A phenylalanine on a helix of holo-[acyl-carrier-protein] synthase from Pseudarthrobacter chlorophenolicus marks this binding site, along with two leucines, a tryptophan and several arginines. The binder is a helical miniprotein of 83 residues.

Target: MIVGIGVDVVDIERFGRQLERTPGLRDRLFVPAERELNTRSLAARFAAKEAVAKVLGAPAGMNWQDCWIGLDHNGPTVQVKGTVLAVAEAKGVKRWHLSISHDGGIATATVLAEG

Starting binder: SLEKEIKELKEEIKRLEKKEPEEEADVLWLMRLILDMVGLKPVVKVLKKKLKRFKKDPKSVTEEEVSKFFDEAFGMEDEADNQ

Predicted structure:
């Protein structure tokens, strides 16, 4: 059963400018393991996290440190804990699917939550 | 409700973001991001005022102003979490 689907698109150059102009943004958006990735990778991970939030209805009080993008043999994966996990479980989410693409200066992520 | 108010404001900002030149769109993008990350009533109130001023004169709201507010908004959230 599909619980939800989310898509987000991020302008990589704009995202890079925002990271430089607002120094605290990197630390607020990303877990420590992610913070040293290059701008293209961070933009893609941000798009993925935004897509997750759309699936979950962007509830107030979600902690952005409770969602990150991991890797396995099939590529990038959605990882959740704490506040994000609690909301996902309440909505019946049992499995996440993630696809990321970069082209033309943009990063896009599609997230499907399966229950 | 506050959640509905935040969602509507973010959608309005996103619609404007698509129509504005790059510099003005960058300002709107950051405002929308603050709403994504800090859903507190004082933050919403300030961003509504900035958006109202933006609509009258987009250049009157600078990225430096909004970037400074980004730090202030997280200060408010940190205080609320310690309460």
């Amino acid at each position: 059963m599909i619980v939800g689907i989310g898509v987000d698109v991020v302008d990589i150059e704009r995202f890079g400018r925002q990271l430089e102009r607002t120094p605290g943004l990197r630390d607020r958006l990303f877990v420590p393991a992610e913070r040293e990735l290059n701008t293209r990778s961070l933009a893609a991970r941000f798009a993925a996290k935004e897509a997750v939030a759309k699936v979950l209805g962007a509830p107030a009080g979600m902690n952005w440190q409770d969602c990150w993008i991991g890797l396995d043999h099939n590529g990038p994966t959605v990882q959740v804990k704490g506040t994000v996990l609690a909301v996902a479980e309440a909505k019946g989410v049992k499995r996440w699917h993630l696809s990321i693409s970069h082209d033309g200066g943009i990063a896009t992520a599609t997230v499907l939550a399966e229950g | 409700s506050l959640e509905k108010e935040i969602k509507e404001l973010k959608e309005e900002i996103k619609r404007l973001e698509k129509k504005e030149p790059e510099e003005e769109a960058d300002v709107l993008w950051l405002m929308r991001l603050i709403l994504d990350m800090v859903g507190l009533k004082p933050v919403v109130k300030v961003l509504k005022k900035k958006l109202k001023r933006f609509k009258k004169d987009p250049k009157s709201v600078t990225e430096e102003e909004v970037s400074k507010f980004f730090d202030e908004a997280f200060g408010m959230e940190d205080e609320a979490d310690n309460q």

All structures and binding outcomes here come from computation, not measurement. Each trial mutates the parent, meaning the best design so far.

The first trial is L33P, in binder helix 2, where leucine rests against target L25 and F46. Predicted binding is greatly reduced, and no reliable complex emerges. Proline probably both removes a hydrophobic contact and distorts the helix.

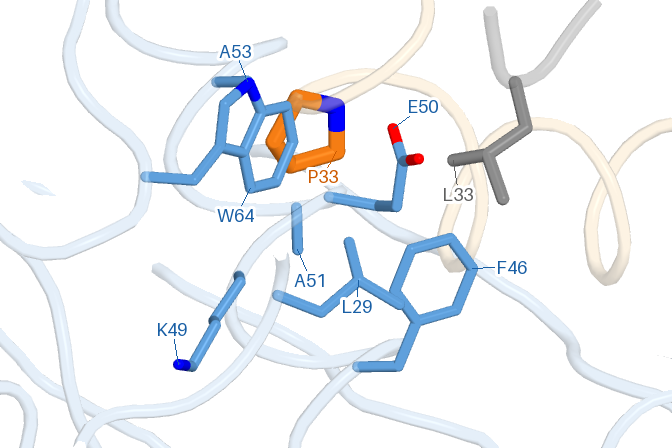
L33P laid onto the parent's pose near target L29, F46 and W64, with the old side chain gray, the new one orange and target residues blue. Each close-up shows one of several predicted models, with close polar atoms joined by dashes; some don't hold up in repeat predictions, and the text doesn't count them.

Along the same helix, D36K replaces an aspartate that lies near target E50 and makes a backbone hydrogen bond to target W64. This is expected to enhance affinity and is carried forward. Lysine forms a salt bridge with E50, so the likely gain is repulsion turned into attraction.

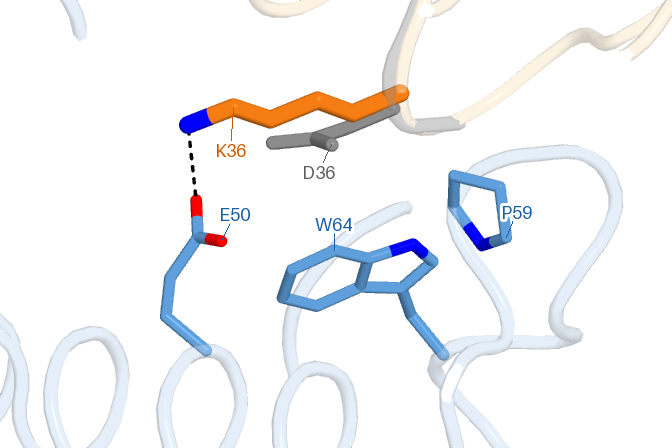
D36K with target E50, P59 and W64.

W29Q changes the helix 2 tryptophan that contacts target R14, F15, Q18 and F46. Predicted binding falls sharply, leaving the binder's placement uncertain. Glutamine presumably cannot supply the broad aromatic face that suits two phenylalanines.

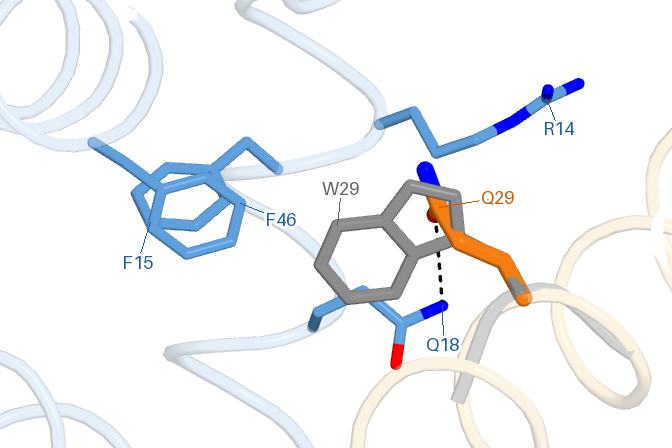
W29Q with target R14, F15, Q18 and F46.

One turn earlier, A25S adds a hydroxyl to an alanine that only grazes target R14. Affinity is expected to drop steeply, and no dependable pose results. So slight a contact does not explain this, though serine's lower helix propensity may contribute.

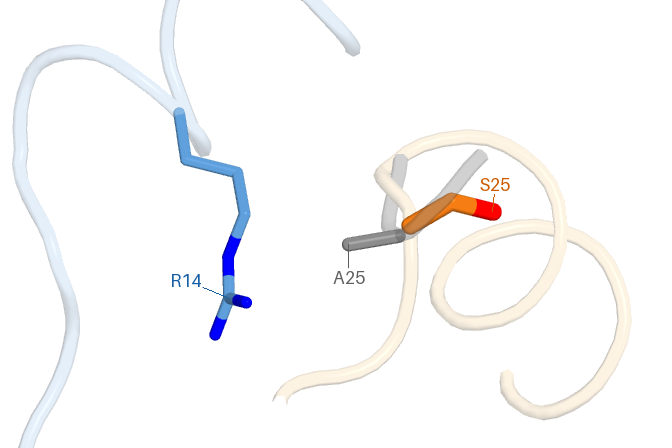
A25S beside target R14.

In binder helix 4, E63W replaces a glutamate that lies against target R21 and forms a salt bridge with it. Predicted binding is reduced. Tryptophan contacts target Q18 and R21 and hydrogen-bonds to the R21 backbone, but binder E22 and D26 lose contacts with target R17. The bulky ring may unsettle the neighboring interface.

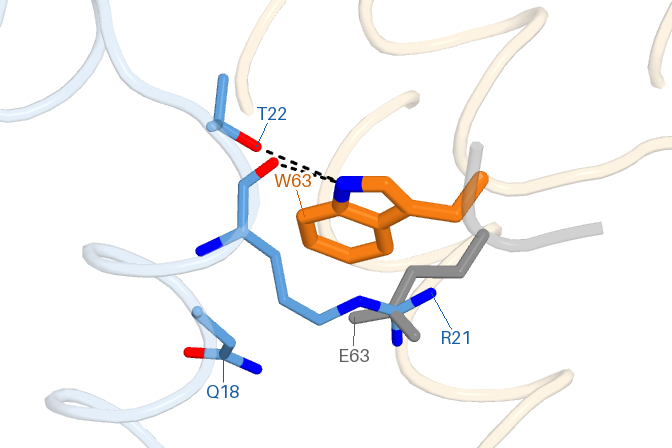
E63W with target Q18, R21 and T22.

E63H exchanges the same glutamate, paired with target R21, for histidine. Predicted binding is greatly improved, and this becomes the parent. Histidine stays against R21 and hydrogen-bonds to target Q18, while binder E23 takes over from D26 in pairing with R21 and binder A25 gains a backbone hydrogen bond to target R14. A compact polar ring seems to fit well here.

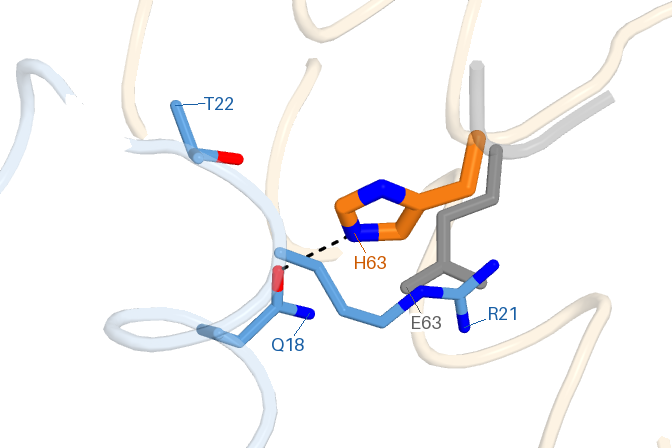
E63H with target Q18, R21 and T22.

D26E lengthens a helix 2 aspartate that has salt bridges to target R14 and R17 and a backbone hydrogen bond to Q18. Predicted binding is essentially unchanged, so aspartate stays. Glutamate pairs with target R17 and R21 instead, apparently an even trade.

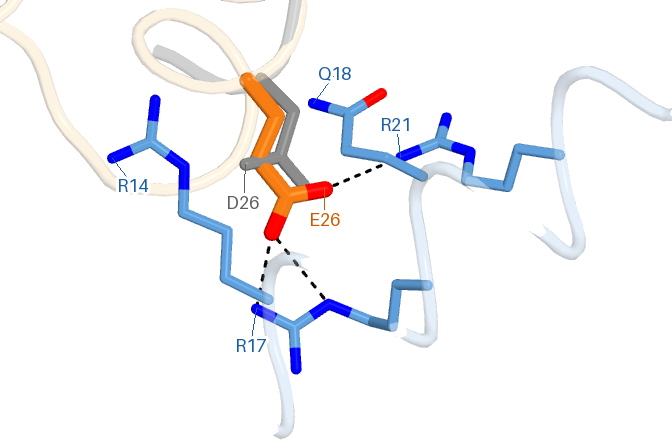
D26E among target R14, R17, Q18 and R21.

D71N and F74M come together in helix 4, where the aspartate has no steady target contact and the phenylalanine leans on target R28. The pair is expected to enhance affinity, and both are kept. Asparagine hydrogen-bonds to the backbone of target P23, and methionine retains the R28 contact. Either the new bond or the more flexible side chain could be responsible.

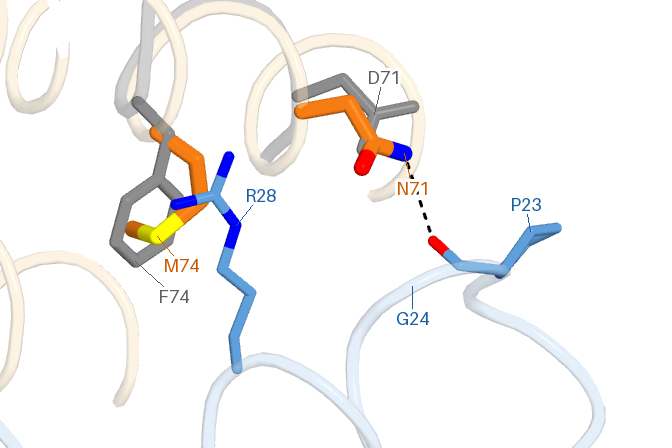
D71N and F74M with target P23, G24 and R28.

The next trial combines E17I, E22Q and E77K, in helices 1, 2 and 4. The first two glutamates form salt bridges with target R14 and R17 respectively, and the third has no steady partner. Predicted binding is improved, and all three mutations join the parent. Isoleucine just brushes R14, glutamine remains against R17, and lysine hydrogen-bonds to the backbone of target G61. The two salt bridges appear dispensable, but no single mutation can take the credit.

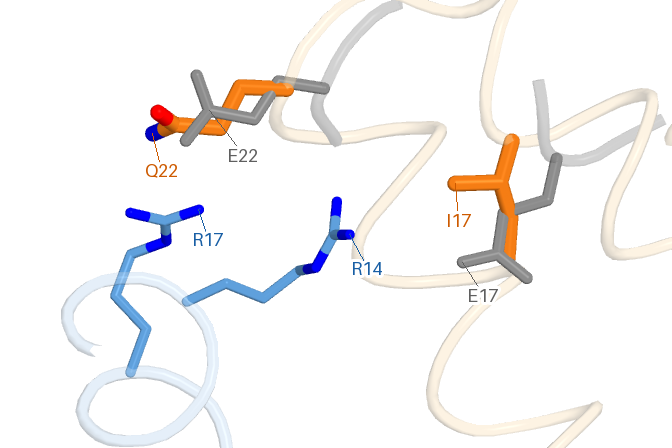
E17I and E22Q with target R14 and R17.

W29G removes the side chain that spans target R14, F15, Q18 and F46. The mutation is expected to reduce affinity. Glycine keeps only a marginal contact with Q18, which again suggests that the aromatic surface matters.

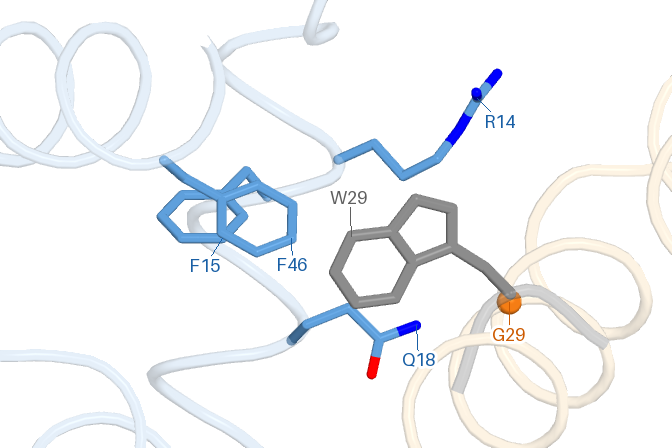
W29G with target R14, F15, Q18 and F46.

Q22E, G39A and S67D are tried together. The glutamine touches target R17, the loop glycine skims target A60 and G61, and the helix 4 serine hydrogen-bonds to target T22 and the R21 backbone. Predicted binding is much reduced, with no convincing complex. Aspartate may sit badly against that backbone, or the loop may need glycine; the trial cannot separate the causes.

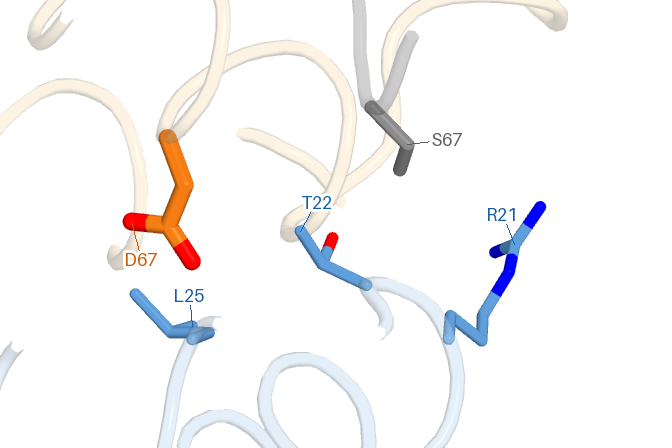
S67D laid onto the parent's pose near target R21, T22 and L25.

H63Y and M74F alter the histidine against target Q18 and R21 and the methionine against target R28. Together they lower predicted affinity. Both new residues keep those partners, and tyrosine adds a hydrogen bond to target T22 while binder S67 loses its own. Tyrosine may compete with the serine, though the return to phenylalanine could also count.

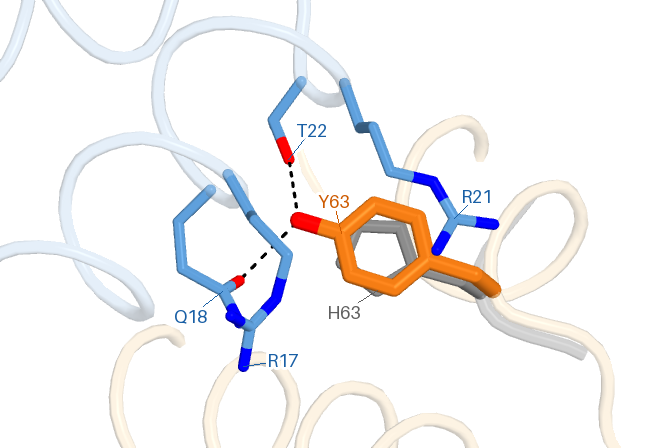
H63Y with target R17, Q18, R21 and T22.

K7Q, H63S and M74E change a helix 1 lysine with no steady target contact, plus the same two residues facing target Q18, R21 and R28. A large loss of affinity is expected, and the binder cannot be placed reliably. Serine may be too short to replace histidine, and glutamate may pack less well than methionine.

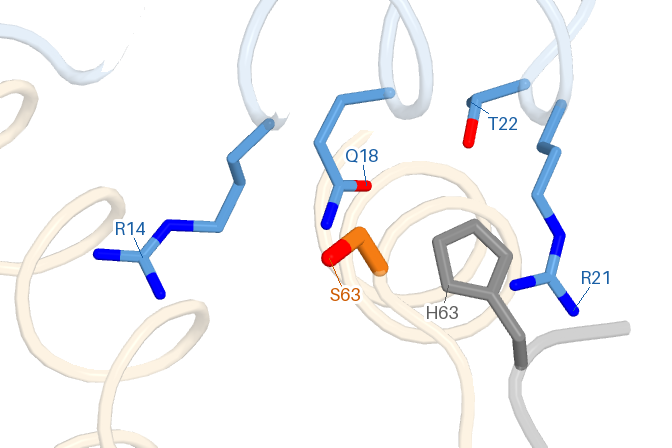
H63S laid onto the parent's pose near target R14, Q18, R21 and T22.

H63Y returns with M74V and K77T, at positions contacting target Q18 and R21, R28, and the G61 backbone respectively. Predicted binding is reduced. Valine still meets R28, but threonine gives up the G61 bond. Tyrosine again bonds to target T22, and binder S67 loses its hold on R21 and T22. That recurrence suggests crowding by tyrosine, although it is never tested alone.

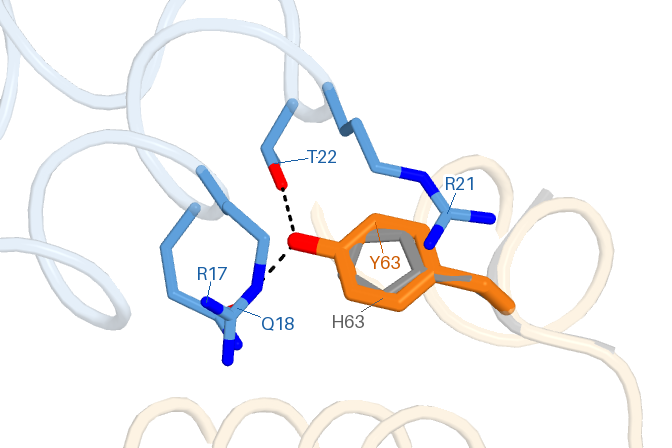
H63Y beside target R17, Q18, R21 and T22.

A25I enlarges the helix 2 alanine at the edge of target R14. This is expected to reduce affinity, even though isoleucine makes fuller contact with R14 and binder Q22 gains a hydrogen bond to target R17. The contacts do not explain the loss; isoleucine, like serine, may support the helix less well than alanine.

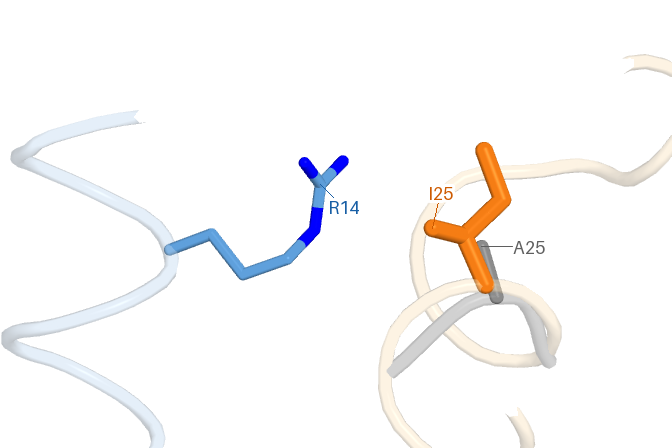
A25I beside target R14.

K77Q replaces the lysine that hydrogen-bonds to the backbone of target G61. Predicted binding is about the same, and the parent stands. Glutamine has no lasting target contact, so that bond probably contributes little.

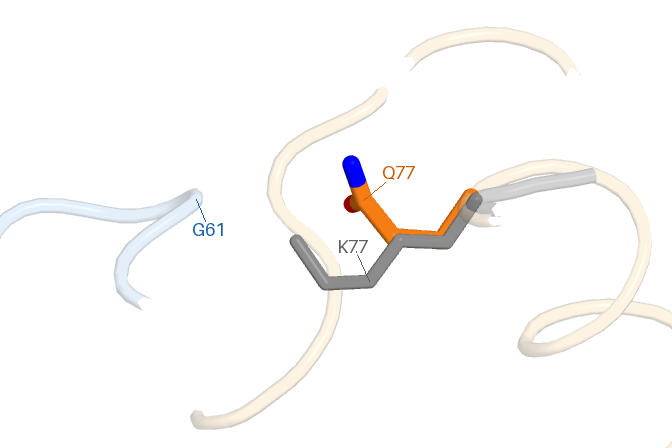
K77Q near target G61.

H63D puts an aspartate where histidine meets target Q18 and R21. Predicted binding is severely reduced, and no trustworthy pose is found. Since glutamate also ranks well below histidine, shape and hydrogen bonding seem to matter more here than a charge opposite to the arginine's.

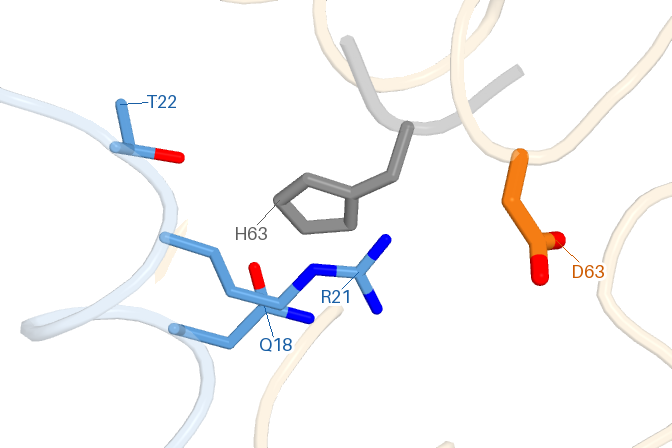
H63D laid onto the parent's pose near target Q18, R21 and T22.

The best design of the series carries E17I, E22Q, D36K, E63H, D71N, F74M and E77K. Its modelled interface is confident, and its predicted binding is greatly improved over the start.

Final binder: SLEKEIKELKEEIKRLIKKEPQEEADVLWLMRLILKMVGLKPVVKVLKKKLKRFKKDPKSVTHEEVSKFFNEAMGMKDEADNQ

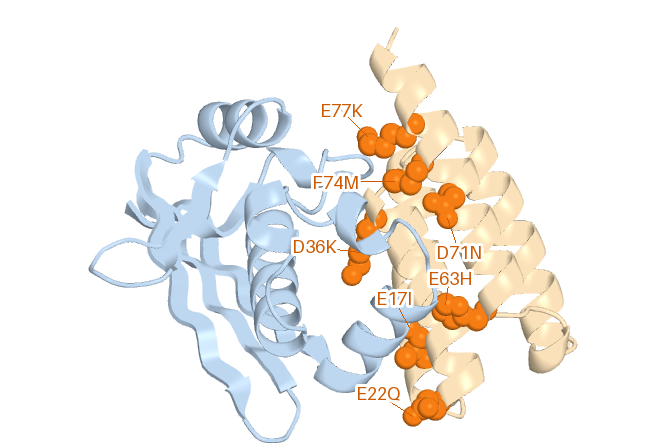
The whole final complex, with the target pale blue, the binder pale orange and side chains that differ from the start as orange spheres.

The predictions favor a binder that meets this target mainly with two helices. On helix 2, they favor an aromatic W29 and a hydrophobic L33 against target F46, alongside binder M37, which contacts target L29 and W64. Binder position 36 does better with a positive charge facing target E50, position 25 does best as alanine, and position 26 accepts either acid.

On helix 4, they favor histidine at 63 against target Q18 and R21. The best design also keeps a small hydrogen-bonding S67 at target T22, and pairs N71 with M74 at target P23 and R28, though these are tested only in combinations. Binder position 77 takes lysine or glutamine about equally well.

The predictions argue against proline within helix 2, loss of the tryptophan, and acids or larger rings at binder position 63. Although the site is rich in arginine, they do not favor simply covering it with acids: each improvement in the series removes at least one.